Nanobody design against an Oscillospiraceae nucleoside triphosphate pyrophosphatase

A glutamate on one of the target's strands sat at the centre of this site, within reach of all three binding loops of the starting nanobody. The target was a nucleoside triphosphate pyrophosphatase from an Oscillospiraceae bacterium, possibly one domain of it. Every structure and binding effect described here was predicted by computation, and none was measured.

Target sequence: MEVSMKTILASTSEYRAKLLELAGFEFEVCAPHIDESMVTGKRLPPAEVVRSLAAQKAIAVWNHNDGEIILGADTIVVCDDEIFGHPKDRAQAKHMLETLSGNHHEVYTGVHICGDYIELSFSERTLVDMYELTEKEIENYLDLEEFWNRPGGYDIAKHGGLLVERINGDYSNLLGLPVGVLIRQLRACGFRI

Starting nanobody: QVQLQESGGGLVQAGGSLRLSCAASGTLLIAYVAGWYRQAPGKERELVASIRTTGRTDYADSVKGRFTISRDNAKNTVYLQMNSLKPEDTAVYYCAVGSIRGLRNPDNYDYWGQGTQVTVSS

Predicted complex (target, then binder):
Amino acid sequence: MEVSMKTILASTSEYRAKLLELAGFEFEVCAPHIDESMVTGKRLPPAEVVRSLAAQKAIAVWNHNDGEIILGADTIVVCDDEIFGHPKDRAQAKHMLETLSGNHHEVYTGVHICGDYIELSFSERTLVDMYELTEKEIENYLDLEEFWNRPGGYDIAKHGGLLVERINGDYSNLLGLPVGVLIRQLRACGFRI
Amino acid sequence: QVQLQESGGGLVQAGGSLRLSCAASGTLLIAYVAGWYRQAPGKERELVASIRTTGRTDYADSVKGRFTISRDNAKNTVYLQMNSLKPEDTAVYYCAVGSIRGLRNPDNYDYWGQGTQVTVSS
């Protein structure tokens, strides 16, 4: 796949960078600095939360350069109407895993692209079932220190994959960037990818 | 569910001014391209102005220099300031927002308001 667009990834996520590279993009990384409280302080559906946060990130990085596009993204985990981001400490990660254990949850990723010739905003949802975990299994997983890596307190691409029973939907969405949908959306907007 | 509500329409004398507002619920407008359209009796709906998520704007030739589109993401609202109004500006004005704008369909909008009447008397 050949991609010639000049792109700025408004994310420091290692998985998002690897997925964007796999899709053939040439890009630079720029860390967005946003106040999420404008979005998280409102009662919005999860899909709208991630789309809005992705837009905030892309716009925060937007520098008015002609010929560039800015890609922002945001990922959350939703279980029992509770929204999980990245855990702030081990106790929060333990709470997340206790909630997810033996249950089903949703992973939403929002994507926003802004540029001179494109405005694109969408979200993707993937469903996940987790095995029922014992307290010891939870503590053993937390000891690996992988719980920092992803929203929801587990990293499915590493040992967190051992906790997952079933996935229904886009796997790359779980890693934080639904590149298959992204490519198709860009093609629909007239980009050669 | 995304809903858009226009306000600020009314009757005004030629040469006067009005400010239209479009308030959104069910989402935040920061992720949308927004636009104002109008439809006069017996005519097709036409784009008046649009504003991108980046703040860049576009205007129909008939309103350039007289109308200004703006957005206030903190208030979740899009505005159309209309100055030097003419009788030809008489129409129902619609707010619209879209999540996709590309090279093939730059004016593709997903949600529309119910419209607000603007009447400019001579």

Numbering runs sequentially along each chain, without an antibody scheme. The glutamate was the target's Glu119. The binder's CDR1 lay mainly along a helix running through target Glu48, Arg51 and Ser52, CDR2 covered target His112 and Asp116, and CDR3 paired its backbone with the strand bearing Glu119. Each candidate was built from the incumbent, the best design up to that point, and compared with it.

The first candidate put phenylalanine in place of Leu28 in CDR1 and leucine in place of Arg52 in CDR2. Predicted binding weakened. Phe28 touched the same target residues as the leucine had, Val39, Lys42, Leu44 and Ser52, so its extra bulk found no new partner. Leu52 stayed against target Glu119 but could not supply arginine's hydrogen bond to the target's Asp116 backbone, a plausible cost.

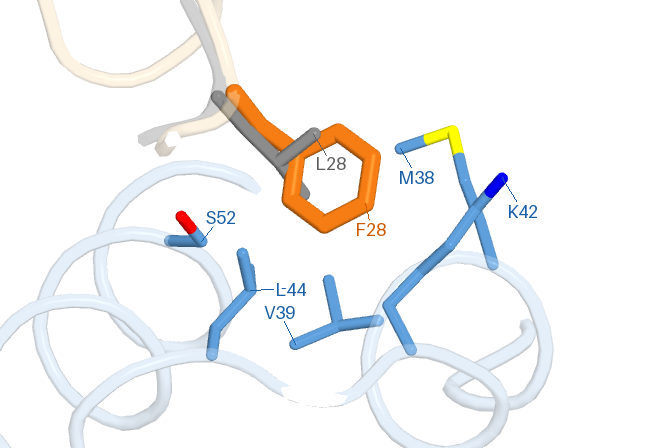
Phenylalanine in place of Leu28 near target Val39, Lys42, Leu44 and Ser52, with the old side chain gray, the new one orange and target residues blue. Dashes in these pictures mark polar contacts in a single prediction; the text counts only contacts that most of the models share.

Versus the incumbent, methionine in place of Ile30, valine in place of Thr53 and lysine in place of Leu103 were predicted to bind far worse. No reliable complex emerged. Ile30 and Leu103 had made largely hydrophobic contacts, while Thr53 had hydrogen-bonded to target His112 and Glu119. Valine has threonine's shape without its hydroxyl, making that mutation a suspect, though an unproven one.

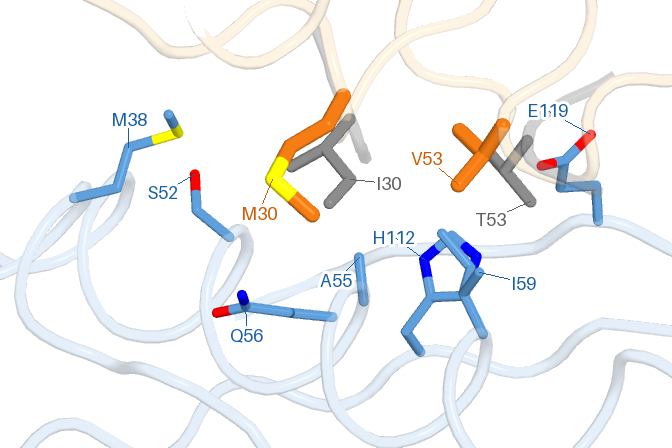
Valine in place of Thr53 and methionine in place of Ile30, with target Gln56, Ile59, His112 and Glu119.

For lysine in place of Tyr32, valine in place of Ile100 and tyrosine in place of Arg101, modelled binding was much lower. The binder's placement became too uncertain to read. Previously, Ile100 had rested on target Leu120, Arg101 had paired with the target strand, and Tyr32 had lain against target Arg51 and hydrogen-bonded to it. A lysine beside that arginine may have been repelled.

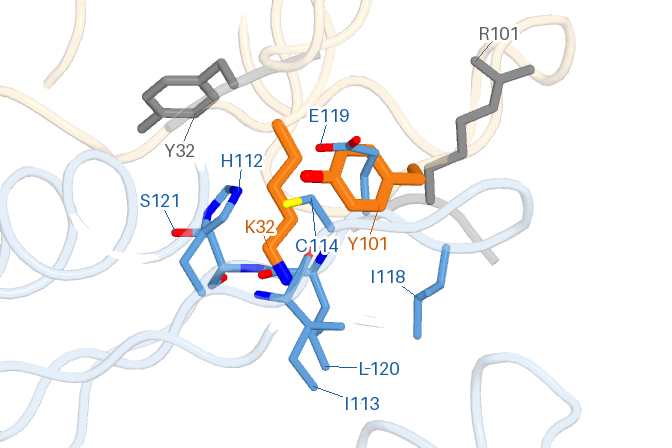
Tyrosine in place of Arg101 and lysine in place of Tyr32, overlaid on the earlier pose, with target Ile118, Glu119, Leu120 and Ser121.

With threonine in place of Ser99 and phenylalanine in place of Leu103, both in CDR3, predicted binding strength seemed level with the incumbent. Phe103 kept target Tyr117 and Phe191 and added Ile118, but the backbone bond to target Cys189 disappeared. Thr99 lost serine's backbone pairing with target Ser121. Gains and losses may have cancelled, and the starting design stayed.

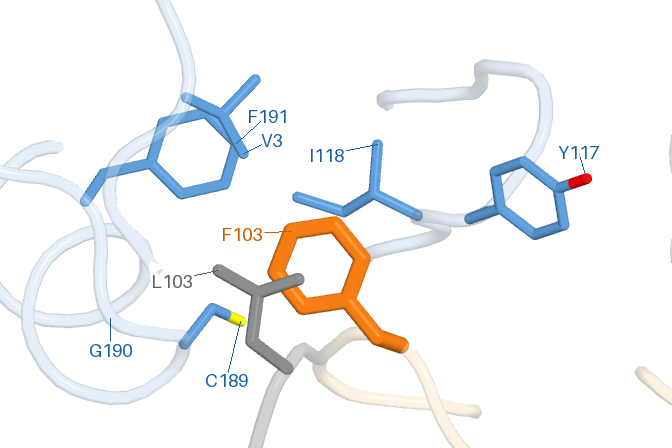
Phenylalanine in place of Leu103, with target Tyr117, Ile118, Cys189 and Phe191.

The next candidate had proline in place of Thr27, valine in place of Leu28 and lysine in place of Tyr32. This badly hurt predicted binding, and the model gave no dependable pose. Proline could not provide Thr27's hydrogen bond to target Glu48, valine had less reach toward target Val39 and Leu44, and lysine again replaced the partner of target Arg51. Any of these could have contributed.

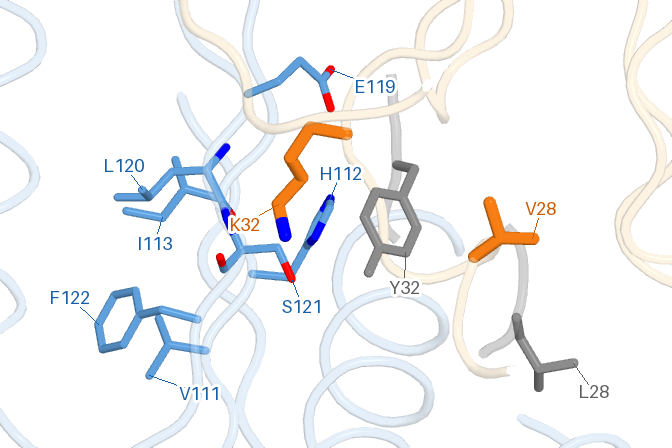
Valine in place of Leu28 and lysine in place of Tyr32, overlaid on the earlier pose, with target His112, Glu119 and Ser121.

With tryptophan in place of Arg101 and arginine in place of Leu103, predicted binding improved. Trp101 kept the backbone pairing with target Glu119 and spread its ring over target Tyr117, Ile118 and Glu119. Arg103 gave up target Phe191 and Cys189 but hydrogen-bonded to the target backbone at Asp116 and Tyr117. Broader coverage and longer strand pairing probably helped, and both mutations entered the new incumbent.

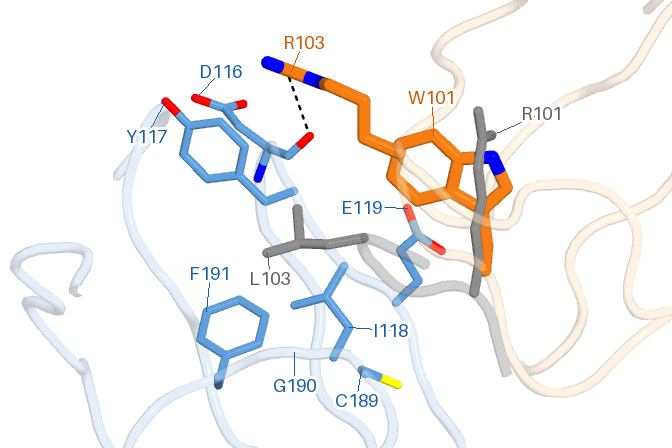
Tryptophan in place of Arg101 and arginine in place of Leu103, with target Asp116, Tyr117, Ile118 and Glu119.

Versus that incumbent, threonine in place of Ser99, leucine in place of Ile100 and isoleucine in place of Gly102 were expected to bind better. This time Thr99 preserved the pairing with target Ser121. Leu100 kept target Leu120 and also reached Cys189, which Ile102 touched too, whereas glycine had only grazed target Tyr117. Covering this nonpolar patch was a likely benefit, although no mutation was isolated. All three were carried forward.

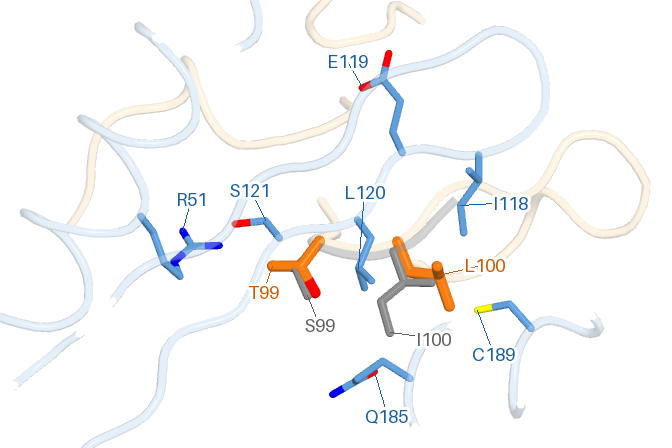
Threonine in place of Ser99 and leucine in place of Ile100, with target Leu120, Ser121 and Cys189.

For methionine in place of Ile30 and glutamine in place of Ala31, computed binding was lower. Met30 reached target Val39 and kept Gln56 but left Ser52 and Ile59. Where alanine had simply touched target Arg51, Gln31 hydrogen-bonded to target Glu48, Arg51 and Ser52, while the binder's Tyr32 stopped packing against that arginine. The new polar bonds apparently did not repay the lost fit.

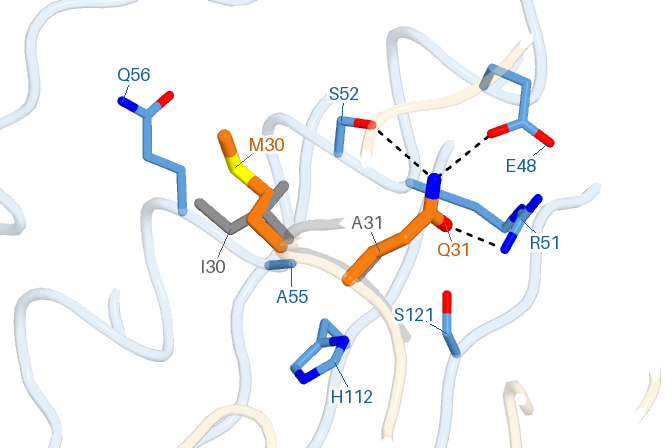
Methionine in place of Ile30 and glutamine in place of Ala31, with target Glu48, Arg51, Ser52 and Gln56.

With isoleucine in place of Val33, lysine in place of Arg56 and glutamine in place of Arg103, modelled binding seemed about level. Ile33 loosened from target Glu119, but Lys56 maintained the salt bridge to target Asp116. Gln103 retained both packing and backbone pairing with target Tyr117, suggesting that the positive charge at this position was dispensable. The incumbent was kept.

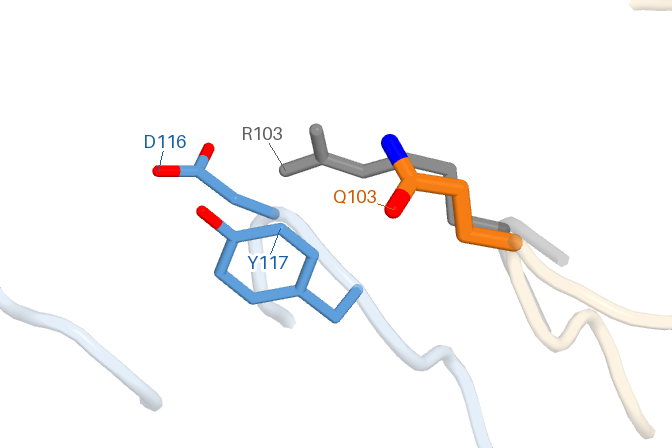
Glutamine in place of Arg103, with target Asp116 and Tyr117.

Another candidate carried histidine in place of Ile30 and phenylalanine in place of Arg52. The pair hurt predicted binding. His30 gained a hydrogen bond to target Ser52 but no longer reached the hydrophobic Ile59. Phe52 lay against target Glu119 without a charge to complement it, and the binder's Arg56 lost its salt bridge to target Asp116. Either loop could have been responsible.

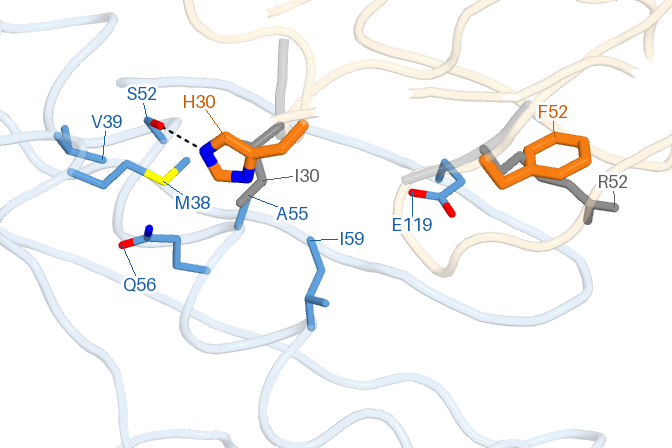
Histidine in place of Ile30 and phenylalanine in place of Arg52, with target Ser52, Gln56, Ile59 and Glu119.

With alanine in place of Gly26, valine in place of Tyr32 and serine in place of Arg103, predicted binding weakened sharply. The binder shifted, and Val32 lay on target Glu119, Leu120 and Ser121, abandoning tyrosine's hydrogen bonds to target Glu48 and Arg51. The binder's Leu28 slipped off target Val39 and Lys42. Position 26 remained peripheral and Ser103 still paired with target Tyr117, which pointed toward the missing tyrosine.

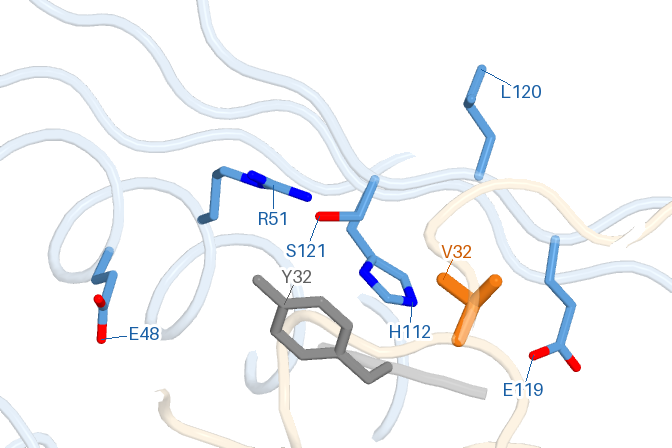
Valine in place of Tyr32, with target Glu48, Arg51, Glu119 and Ser121.

Versus the incumbent, lysine in place of Ala31, lysine in place of Arg52 and tyrosine in place of Ile102 were modelled to bind worse. Lys52 still touched target Glu119, and Tyr102 kept target Cys189 while adding Ile118. Lys31 formed a salt bridge with target Glu48 but brought its charge close to target Arg51, and the binder's Tyr32 lost hold of that arginine. Repulsion and crowding may have outweighed the bridge.

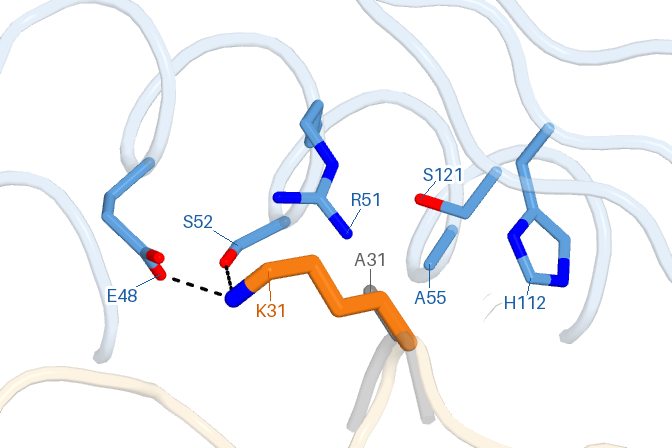
Lysine in place of Ala31, with target Glu48, Arg51 and Ser52.

For histidine in place of Thr27 and lysine in place of Tyr32, expected binding was far lower. His27 only brushed target Glu48, which threonine had hydrogen-bonded. Lys32 replaced tyrosine's bonds and packing with a positive charge near target Arg51. The binder's Arg52 gained a salt bridge to target Glu119, but this apparently could not offset the weaker grip on the helix.

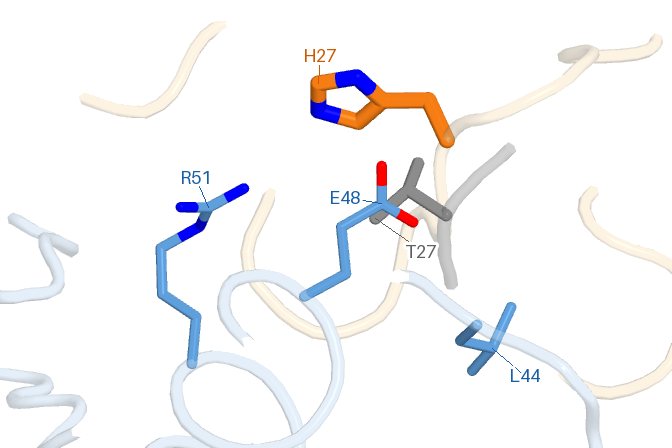
Histidine in place of Thr27, with target Leu44, Glu48 and Arg51.

With valine in place of Thr27, isoleucine in place of Tyr32 and glutamine in place of Arg104, computed binding seemed much weaker than the incumbent's. Val27 touched target Glu48 without threonine's hydrogen bond, and Ile32 scarcely reached target Arg51. Position 104 had little contact before or after. Hydrophobic side chains alone seemed a poor match for this charged stretch of helix.

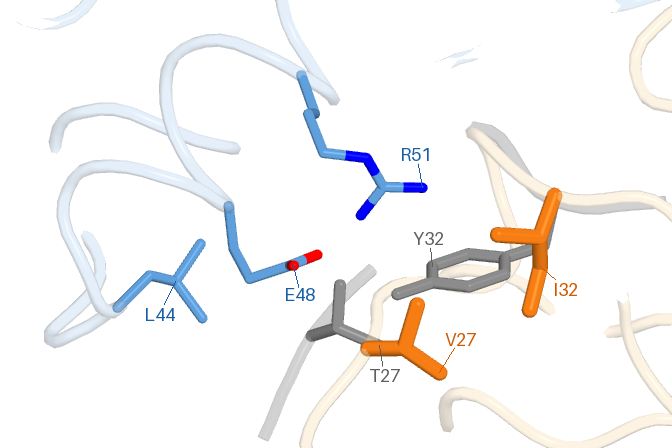
Valine in place of Thr27 and isoleucine in place of Tyr32, with target Leu44, Glu48 and Arg51.

Then came glutamine in place of Tyr32 and leucine in place of Arg103. These hurt modelled binding. Leu103 kept arginine's contacts with target Tyr117, whereas Gln32 made only glancing contact with target Arg51 and lost tyrosine's hydrogen bonds. A polar group without the ring's reach and flat face was probably insufficient.

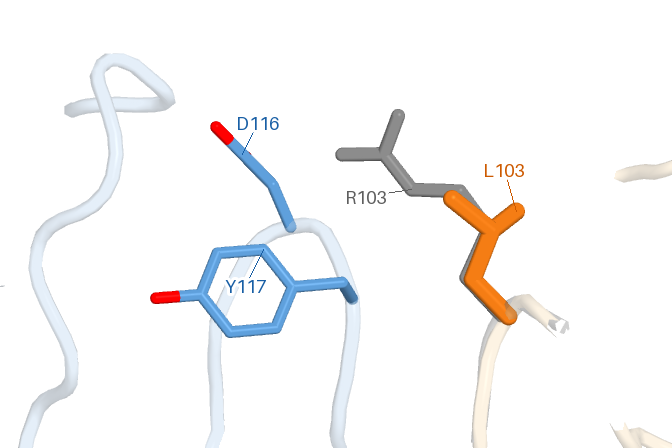
Leucine in place of Arg103, with target Asp116 and Tyr117.

With asparagine in place of Leu28 and serine in place of Ile30, predicted binding weakened greatly. Both new side chains hydrogen-bonded to target Ser52, but position 28 lost target Val39, Lys42 and Leu44, and position 30 lost target Gln56 and Ile59. Small polar residues presumably left too much nonpolar surface uncovered, despite new bonds from the binder's Arg52.

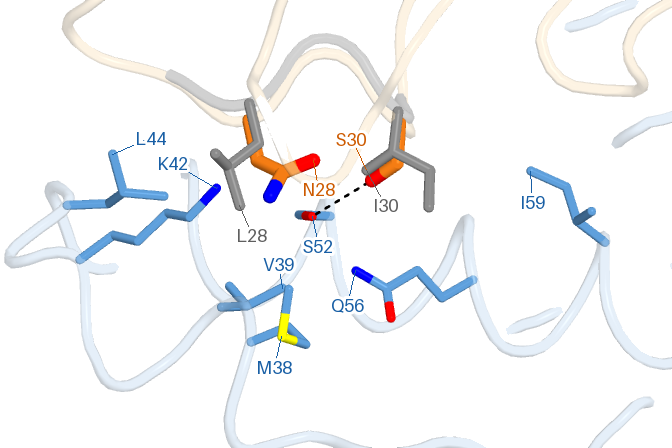
Asparagine in place of Leu28 and serine in place of Ile30, with target Val39, Leu44, Ser52 and Ile59.

Versus the incumbent, tryptophan in place of Leu28, isoleucine in place of Leu100 and phenylalanine in place of Ile102 were predicted to bind worse. Trp28 lost target Lys42, and Ile100 kept target Leu120 but fell short of Cys189. Phe102 stayed on that cysteine and added target Ile118. Shape seemed to matter more than bulk, though the contacts did not single out a cause.

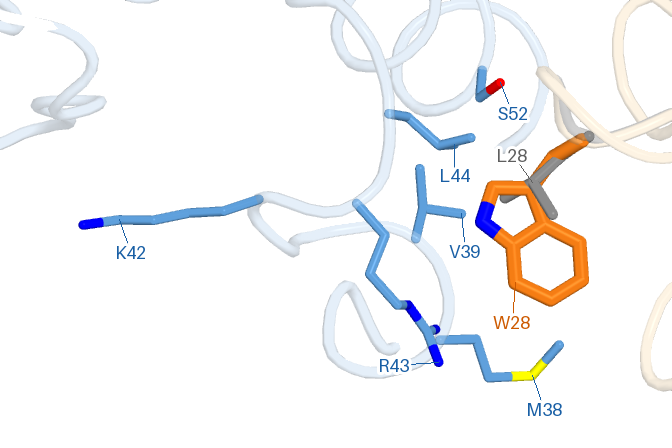
Tryptophan in place of Leu28, with target Val39, Lys42, Leu44 and Ser52.

The best design overall came from the seventh candidate and carried Thr99, Leu100, Trp101, Ile102 and Arg103, all in CDR3. It had a confidently modelled interface and was predicted to bind far better than the starting nanobody.

Final nanobody: QVQLQESGGGLVQAGGSLRLSCAASGTLLIAYVAGWYRQAPGKERELVASIRTTGRTDYADSVKGRFTISRDNAKNTVYLQMNSLKPEDTAVYYCAVGTLWIRRNPDNYDYWGQGTQVTVSS

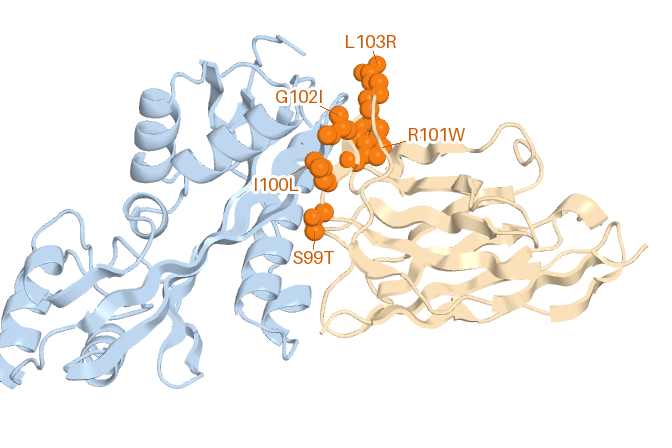
The whole final complex, with the target pale blue, the binder pale orange and side chains that differ from the start as orange spheres.

Because mutations always came in groups, the preferences at individual positions remain inferences. Along the target helix, the predictions favored keeping CDR1 intact: a small hydroxyl-bearing residue at 27 for target Glu48, medium aliphatic residues at 28 and 30 for target Val39, Leu44 and Ile59, a small residue at 31, and tyrosine at 32 for target Glu48 and Arg51. Every candidate lacking that tyrosine was predicted to bind worse.

In CDR2, the predictions favored Arg52 beside target Glu119, Thr53 bonded to target His112 and Glu119, and a positive residue at 56 for target Asp116. In CDR3, they favored unbroken backbone pairing at 99, 101 and 103, tryptophan at 101 across the target strand, and aliphatic residues at 100 and 102 over target Leu120 and Cys189. Position 103 kept its pairing with several different side chains. The predictions argued against placing positive charge beside target Arg51, enlarging positions 28 and 31, and trading CDR1's hydrophobic packing for extra hydrogen bonds.